Student: A phenylalanine sits on one of the target's helices, with a lysine and arginines nearby. That site belongs to a DUF3887 domain-containing protein from an unclassified Rhodanobacter, and our sequence may be just one domain of it.

Target: MSSKLLDDLDHGQYAAAGADFDTKMKVLTPERLQSFWEKLPERWGALGARDNARLVQKDGNDIVVTPLHFGDKVANAVVVCTPAGQISGFHVFLQP

Starting nanobody: EVQLVESGGGLVQAGGSLRLSCVASGITISNHLLAWYRQPPGNERDWVATIARGTTYYADSVKGRFTVSRDNAKNTLYLQMNSLEPEDTATYYCWDIDEVIWGQGTLVTVSS

Predicted complex (target, then binder):
């Protein structure tokens, strides 16, 4: 689920990236996802490798954390997945 | 320069209230997707609340206690926090999702 979201974003498939969003997540329209995704390398540097994802279980949800390399910086892409198979959260934060 | 600046944090007793402010400069936030996140000491950042135009969303842990709002005339995002619990202790960040920018944060400490 999380790797599909990131793969869709990498390939410019913004409508497909949002296909599994729950209702509140649909505020991230394909246009917003495109703008968000394209702004990351403008802010942080060219997008490079992904590191291995790690799984954290919290409050019945799976939280998948994938480190992304942007030039010299590393950011955590955090995807929250419900038991029903929907994405209920998506954030990207720079590591300290 | 584009900045978000949080304020209103502090020490408060359990059961108390605080109102956080996030003032934007260098951009207009009136139609932006905005959110509050918090980072408890030693933990990852957690989502708190999101506002999209007139629609608001909350994490289950804060529903009924916190209210997010926006004052477009003041270019300011607010978080009203009521019935505070020690578990609400964290640095609170506002985030403009459309601009991919967040503030420096404001610390909230809730004593038992």
């Amino acid at each position: 689920m999380s790797s599909k979201l990131l793969d869709d974003l990498d390939h410019g498939q913004y409508a497909a990236a949002g296909a599994d969003f729950d209702t509140k997540m649909k505020v991230l329209t394909p246009e917003r996802l495109q703008s968000f995704w394209e702004k990351l390398p403008e802010r942080w540097g060219a997008l490079g490798a992904r590191d291995n994802a790690r799984l954290v279980q919290k409050d019945g949800n799976d939280i998948v954390v994938t480190p992304l390399h942007f030039g010299d910086k590393v950011a955590n892409a955090v995807v929250v997945c419900t038991p029903a198979g929907q994405i209920s959260g998506f954030h990207v934060f720079l590591q300290p | 320069e584009v900045q978000l600046v949080e304020s209103g944090g502090g020490l408060v007793q359990a059961g108390g209230s605080l109102r956080l402010s996030c003032v934007a400069s260098g951009i207009t936030i009136s139609n932006h997707l905005l959110a509050w996140y918090r980072q408890p000491p030693g933990n990852e950042r957690d989502w708190v609340a999101t506002i999209a135009r007139g629609t608001t969303y909350y994490a289950d842990s804060v529903k009924g206690r916190f209210t997010v709002s926006r004052d477009n005339a003041k270019n300011t995002l607010y978080l009203q926090m009521n019935s505070l619990e020690p578990e609400d202790t964290a640095t609170y960040y506002c985030w403009d999702i459309d601009e991919v920018i967040w503030g420096q944060g404001t610390l909230v400490t809730v004593s038992s």

How does the binder meet the site?

Tutor: Its CDR loops lie against the helices, while framework residues reach the strands, with Glu44 and Asp46 pairing with the target's Arg54 and Lys58. Numbering is sequential along each chain, not by an antibody scheme. None of these binders has been made or assayed, so structures and outcomes alike are computed.

Student: The starting design is the current lead. Its CDR1 His32 only grazes the target's Arg32. Is p.His32Tyr predicted to strengthen or weaken binding?

Tutor: It is predicted to weaken it. No reliable pose emerges. The larger ring may disturb the loop, but so faint an original contact explains little.

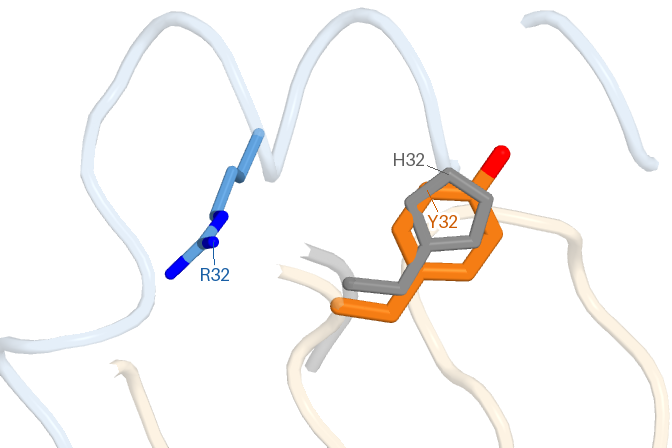
The binder's p.His32Tyr near target Arg32, with the old side chain gray, the new one orange and target residues blue. Throughout, dashed lines are the polar contacts of just the one model drawn; a bond that most other predictions lack is treated as absent in the text.

Student: In CDR3, Asp98 forms a salt bridge with the target's Arg32. What is the expected affinity change for p.Asp98His?

Tutor: A large decrease, and the placement of the binder becomes uncertain. Histidine is mostly neutral, so it probably cannot replace the carboxylate as the arginine's partner.

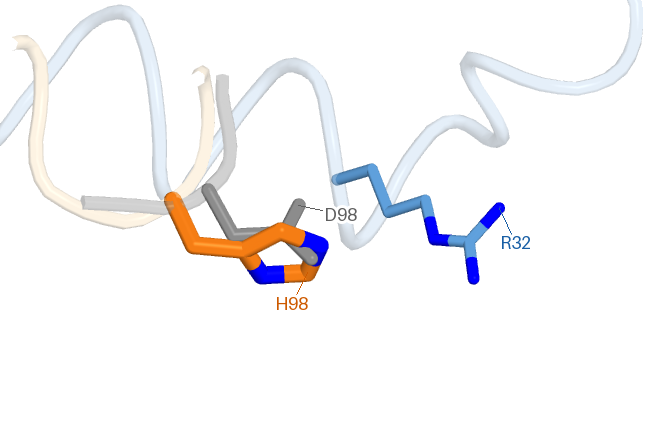
The binder's p.Asp98His with target Arg32.

Student: Leu33 in CDR1 rests against the target's Val27, Leu28 and Arg32. Should p.Leu33Met be considered a downgrade from the current lead?

Tutor: Yes, a large predicted downgrade, with no dependable pose. Methionine is also nonpolar, but longer and more flexible, which suggests that leucine's branched shape matters.

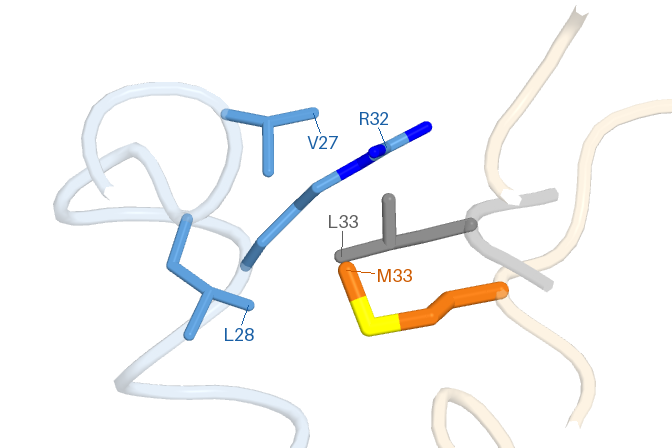
The binder's p.Leu33Met with target Val27, Leu28 and Arg32.

Student: Does binding survive p.Leu33Ser intact, at that same contact with Val27, Leu28 and Arg32?

Tutor: No, it is predicted to weaken sharply, again without a trustworthy pose. A small polar side chain would leave the patch uncovered. Taken with methionine, this points to a need for both shape and nonpolar bulk.

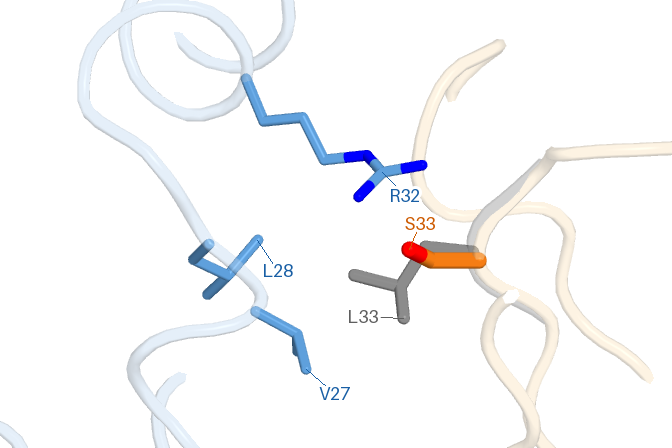
The binder's p.Leu33Ser, laid onto the earlier design's pose, with target Val27, Leu28 and Arg32.

Student: Val100 in CDR3 nestles among the target's Phe36, Lys39, Leu40 and Trp44. How does p.Val100Tyr compare with the current lead?

Tutor: It probably underperforms the lead, and its predicted pose is unreliable. Tyrosine may be too large for a hollow that accommodates valine.

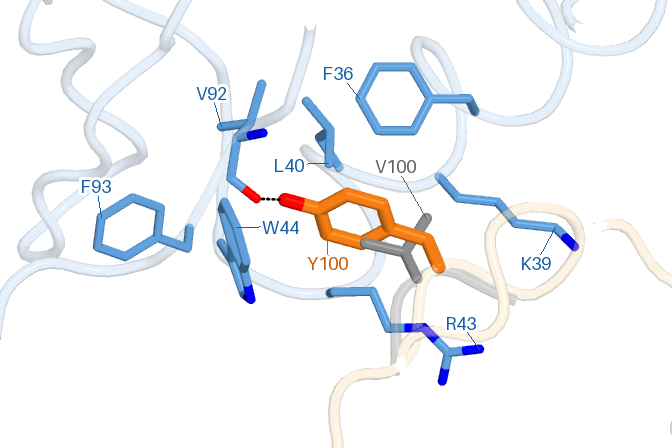
The binder's p.Val100Tyr with target residues including Phe36, Lys39, Leu40 and Trp44.

Student: Tyr57 in CDR2 lies against the target's Lys24 and Val27. Does binding get worse or better with p.Tyr57Asp?

Tutor: Worse, the prediction says, and no convincing pose remains. An acid near lysine sounds attractive, but aspartate is probably too short to cover the lysine's hydrocarbon stem as the ring does.

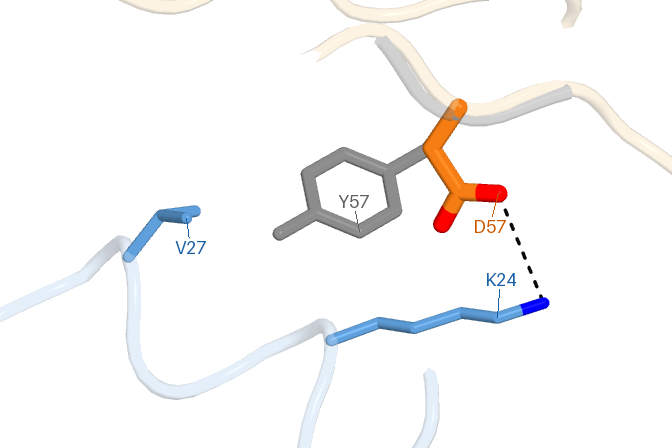
The binder's p.Tyr57Asp with target Lys24 and Val27.

Student: Ile97 in CDR3 just brushes the target's Leu28 and Phe36. Is p.Ile97Trp predicted to strengthen or weaken binding?

Tutor: It is predicted to strengthen it greatly, and this design becomes the current lead. Trp97 packs against the target's Leu28, Phe36 and Phe90, and the binder's Trp95 shifts from Phe93 to Phe36. The binder's Tyr37 loses its hydrogen bond to His91, and Val100 leaves Trp44. Filling a nonpolar gap with the broad indole ring apparently outweighs those losses.

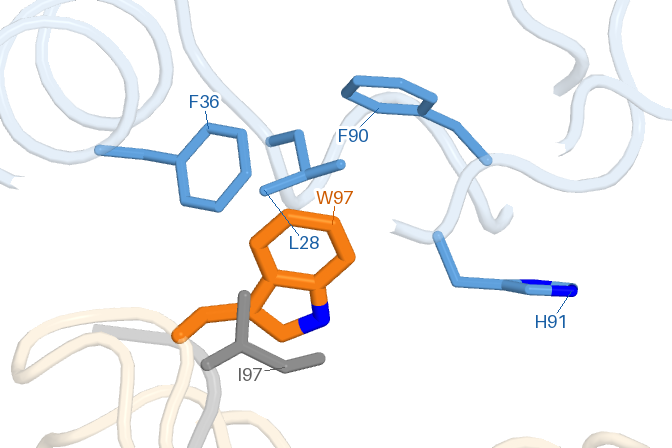
The binder's p.Ile97Trp with target Leu28, Phe36, Phe90 and His91.

Student: With Trp97 carried forward, the binder's Tyr57 still covers the target's Lys24 and Val27. What affinity change is expected for p.Tyr57Arg?

Tutor: None to speak of, so the lead stays. Arg57 keeps the packing against Lys24 but not Val27. Its long side chain may supply enough surface, despite its charge, where aspartate's cannot.

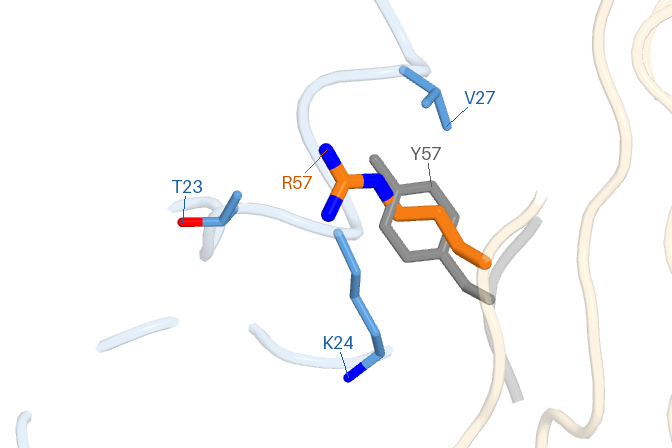
The binder's p.Tyr57Arg with target Thr23, Lys24 and Val27.

Student: The binder's Val100 now touches the target's Phe36, Lys39, Leu40 and Arg43. Is p.Val100Asn a downgrade?

Tutor: Yes, a steep one in the predictions. Asn100 has a backbone hydrogen bond to Arg43, but of the old packing it keeps only Phe36. The binder's Glu99 also loses its salt bridge to Arg43, and new contacts from Trp95, Trp97 and Asp98 do not compensate. An amide seems poorly suited to this nonpolar hollow.

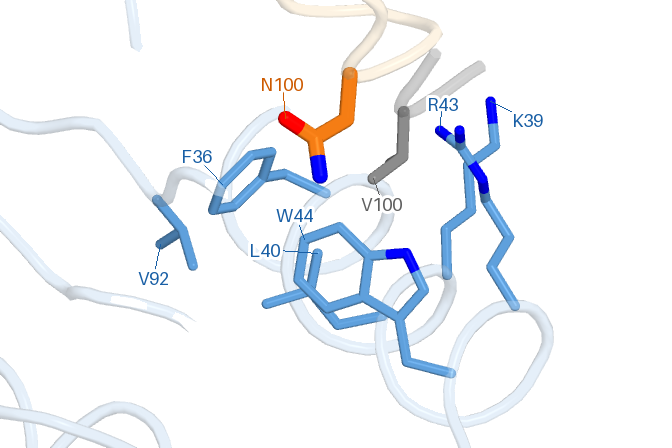
The binder's p.Val100Asn with target residues including Phe36, Lys39, Leu40 and Arg43.

Student: Two of those target neighbors of Val100, Lys39 and Arg43, are positive. Does binding survive p.Val100Glu intact?

Tutor: No, predicted binding falls a long way. Glu100 does form a salt bridge with the target's Lys39, touch Phe36, and hydrogen-bond to Ser35 and the Phe36 backbone, while its own backbone bonds to Arg43. But the Leu40 packing goes, as does the bridge from the binder's Glu99 to Arg43. Added polar contacts probably cannot repay the cost of partly burying a charge.

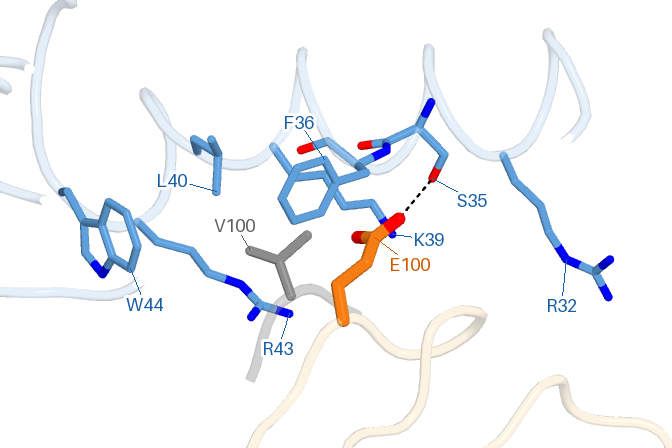
The binder's p.Val100Glu with target residues including Ser35, Phe36, Lys39, Leu40 and Arg43.

Student: The binder's Trp97 spans the target's Leu28, Phe36 and Phe90. How does p.Trp97Leu measure up against the current lead?

Tutor: It is expected to underperform. Leu97 keeps Leu28 and Phe36 and picks up Arg32, and the binder's Tyr37 regains its hydrogen bond to His91. Like isoleucine, though, leucine misses Phe90, so tryptophan's reach is the likely advantage.

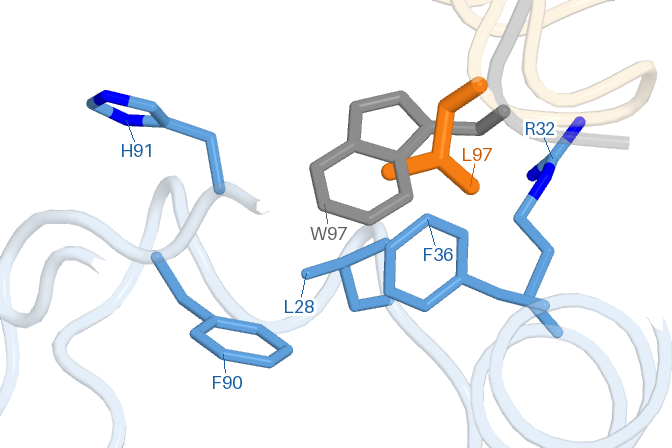
The binder's p.Trp97Leu with target Leu28, Arg32, Phe36, Phe90 and His91.

Student: Glu99 in CDR3 holds the target's Arg43 through a salt bridge and a backbone hydrogen bond. Is binding worse or better with p.Glu99Pro?

Tutor: Much worse, as modelled. Pro99 hardly reaches Lys39 or Arg43. The binder's Asp98 abandons the target's Arg32 for Ser35 and Lys39, and the backbone of Val100 now bonds to Arg43. Proline removes a charge and restricts the backbone, and either could be responsible.

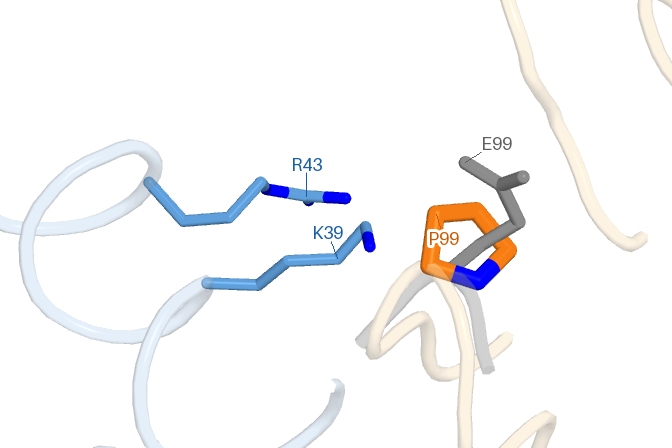
The binder's p.Glu99Pro with target Lys39 and Arg43.

Student: Take the binder's Val100 again, against the target's Phe36, Lys39, Leu40 and Arg43. Is p.Val100Lys predicted to strengthen or weaken binding?

Tutor: To weaken it severely, leaving no credible predicted pose. Lysine would bring charge into a nonpolar spot, and Lys39 and Arg43 probably repel it as well.

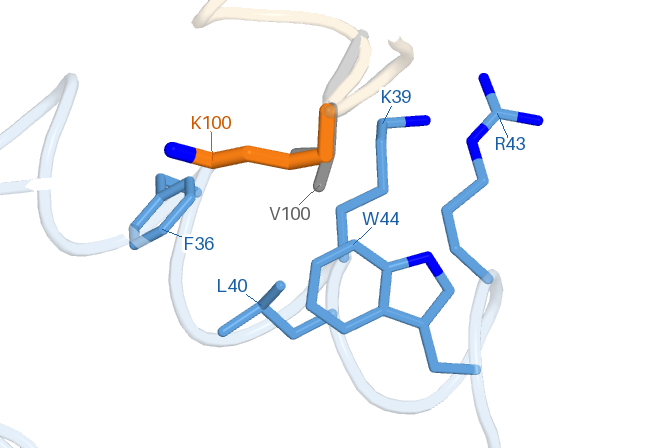
The binder's p.Val100Lys, laid onto the earlier design's pose, with target Phe36, Lys39, Leu40, Arg43 and Trp44.

Student: What affinity change is expected if p.Val100Asp replaces the valine among those same neighbors?

Tutor: A large decrease, with the pose again unresolved. Aspartate is close to valine in size, so polarity is the likelier problem. Since both charges, an amide and a large ring all fare worse, the position seems to need something compact and nonpolar.

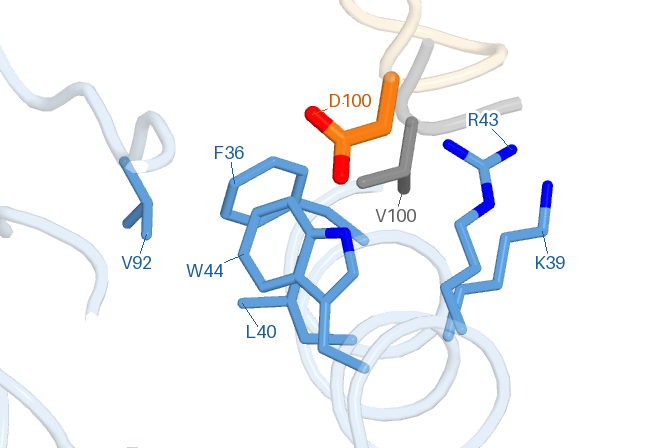
The binder's p.Val100Asp with target residues including Phe36, Lys39, Leu40 and Arg43.

Student: In the current lead, CDR2 Ala52 makes only glancing contact with the target's Val27. Should p.Ala52Val count as a downgrade?

Tutor: No, it is a predicted upgrade and becomes the current lead. Val52 packs properly against Val27, its extra methyl groups probably closing a small gap.

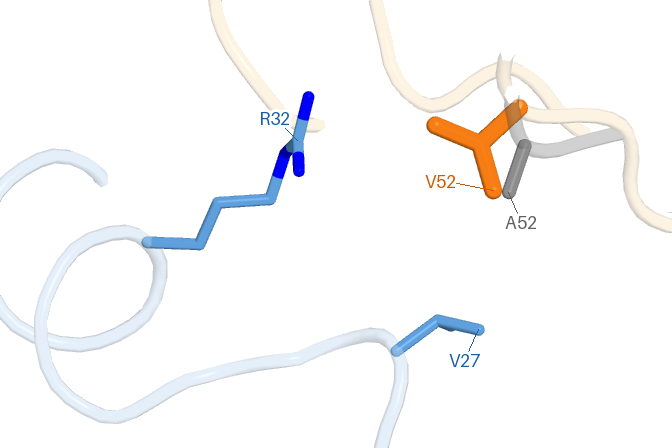
The binder's p.Ala52Val with target Val27 and Arg32.

Student: Now we carry Trp97 and Val52, and the binder's Tyr57 still rests on the target's Lys24 and Val27. Does binding survive p.Tyr57Phe intact?

Tutor: Yes, and it is predicted to improve, making this the current lead. Phe57 keeps both contacts, and the binder's Trp102 gains packing against the target's Val92. The hydroxyl seems dispensable, with a plain ring perhaps suiting the surface better, though the local contacts do not explain the gain.

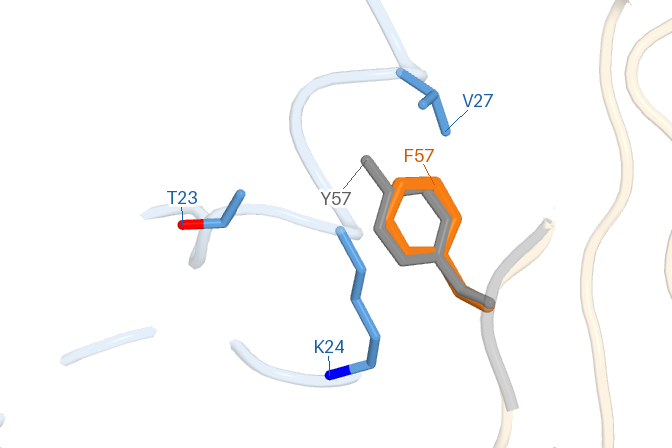
The binder's p.Tyr57Phe with target Thr23, Lys24 and Val27.

Student: The binder's His32 is still only skimming the target's Arg32. How does p.His32Gln compare with the current lead?

Tutor: It is predicted to underperform. Gln32 skims Arg32 too, so the differences lie elsewhere. The binder's Glu99 loses its salt bridge to Lys39, and Trp102 loses its packing and hydrogen bond with Val92 while gaining Trp44. The binder's Tyr37 and Trp95 both gain Phe93. Since tyrosine also does worse here, histidine may help shape the loop, but that is tentative.

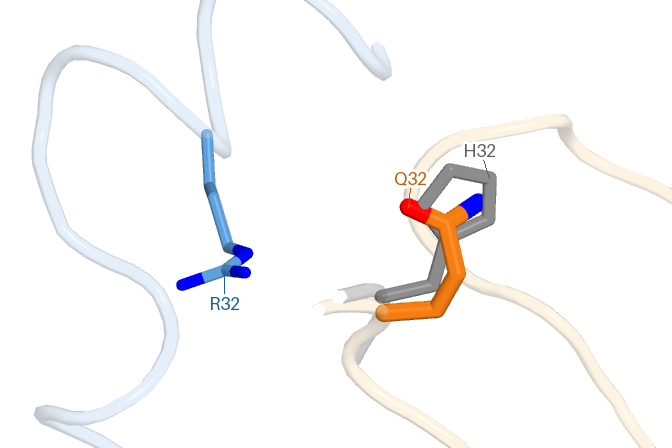
The binder's p.His32Gln with target Arg32.

Student: Asn31 in CDR1 hydrogen-bonds through its backbone to the target's Arg32. Does binding get worse or better with p.Asn31Gly?

Tutor: Most likely neither. Predicted binding is about the same, and the lead keeps Asn31. Gly31 makes the same backbone bond, which suggests the side chain contributes little.

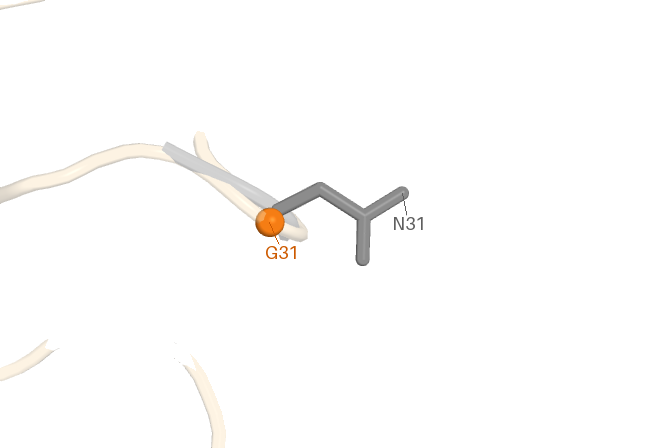
The binder's p.Asn31Gly, with no target residue close enough to be drawn.

Student: Which design comes out best overall?

Tutor: The one carrying p.Ile97Trp, p.Ala52Val and p.Tyr57Phe. It has a confidently modelled interface and is predicted to bind far better than the start.

Final nanobody: EVQLVESGGGLVQAGGSLRLSCVASGITISNHLLAWYRQPPGNERDWVATIVRGTTFYADSVKGRFTVSRDNAKNTLYLQMNSLEPEDTATYYCWDWDEVIWGQGTLVTVSS

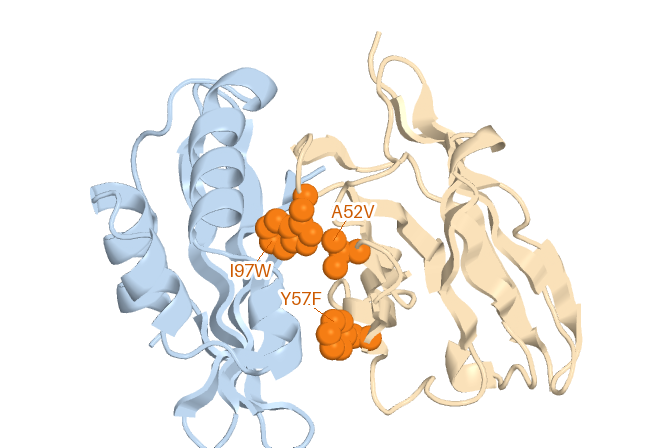
The whole final complex, with the target pale blue, the binder pale orange and the side chains that differ from the start as orange spheres.

Student: So what does this target want from a binder?

Tutor: The predictions favor nonpolar side chains of the right size, flanked by acids. In the binder's CDR3, that means a large aromatic at 97 reaching the target's Leu28, Phe36 and Phe90, and a compact valine at 100 against Phe36 and Leu40. Between them, Asp98 pairs with the target's Arg32, and Glu99 with Lys39 and Arg43. Around the target's Val27, they favor leucine at binder position 33, valine at 52 and phenylalanine at 57.

The binder's His32 is best kept, while position 31 tolerates glycine. Its framework also takes part, through Glu44, Asp46 and the aromatics Tyr37, Trp47 and Trp102, although no substitution probes these.

The predictions argue against removing the CDR3 acids, swapping the binder's Leu33 for methionine or serine, shrinking Trp97, or putting a polar, charged or bulky residue at 100. Nor do they favor adding an acid merely because a target lysine is close, since at binder positions 57 and 100 nonpolar packing appears to matter more.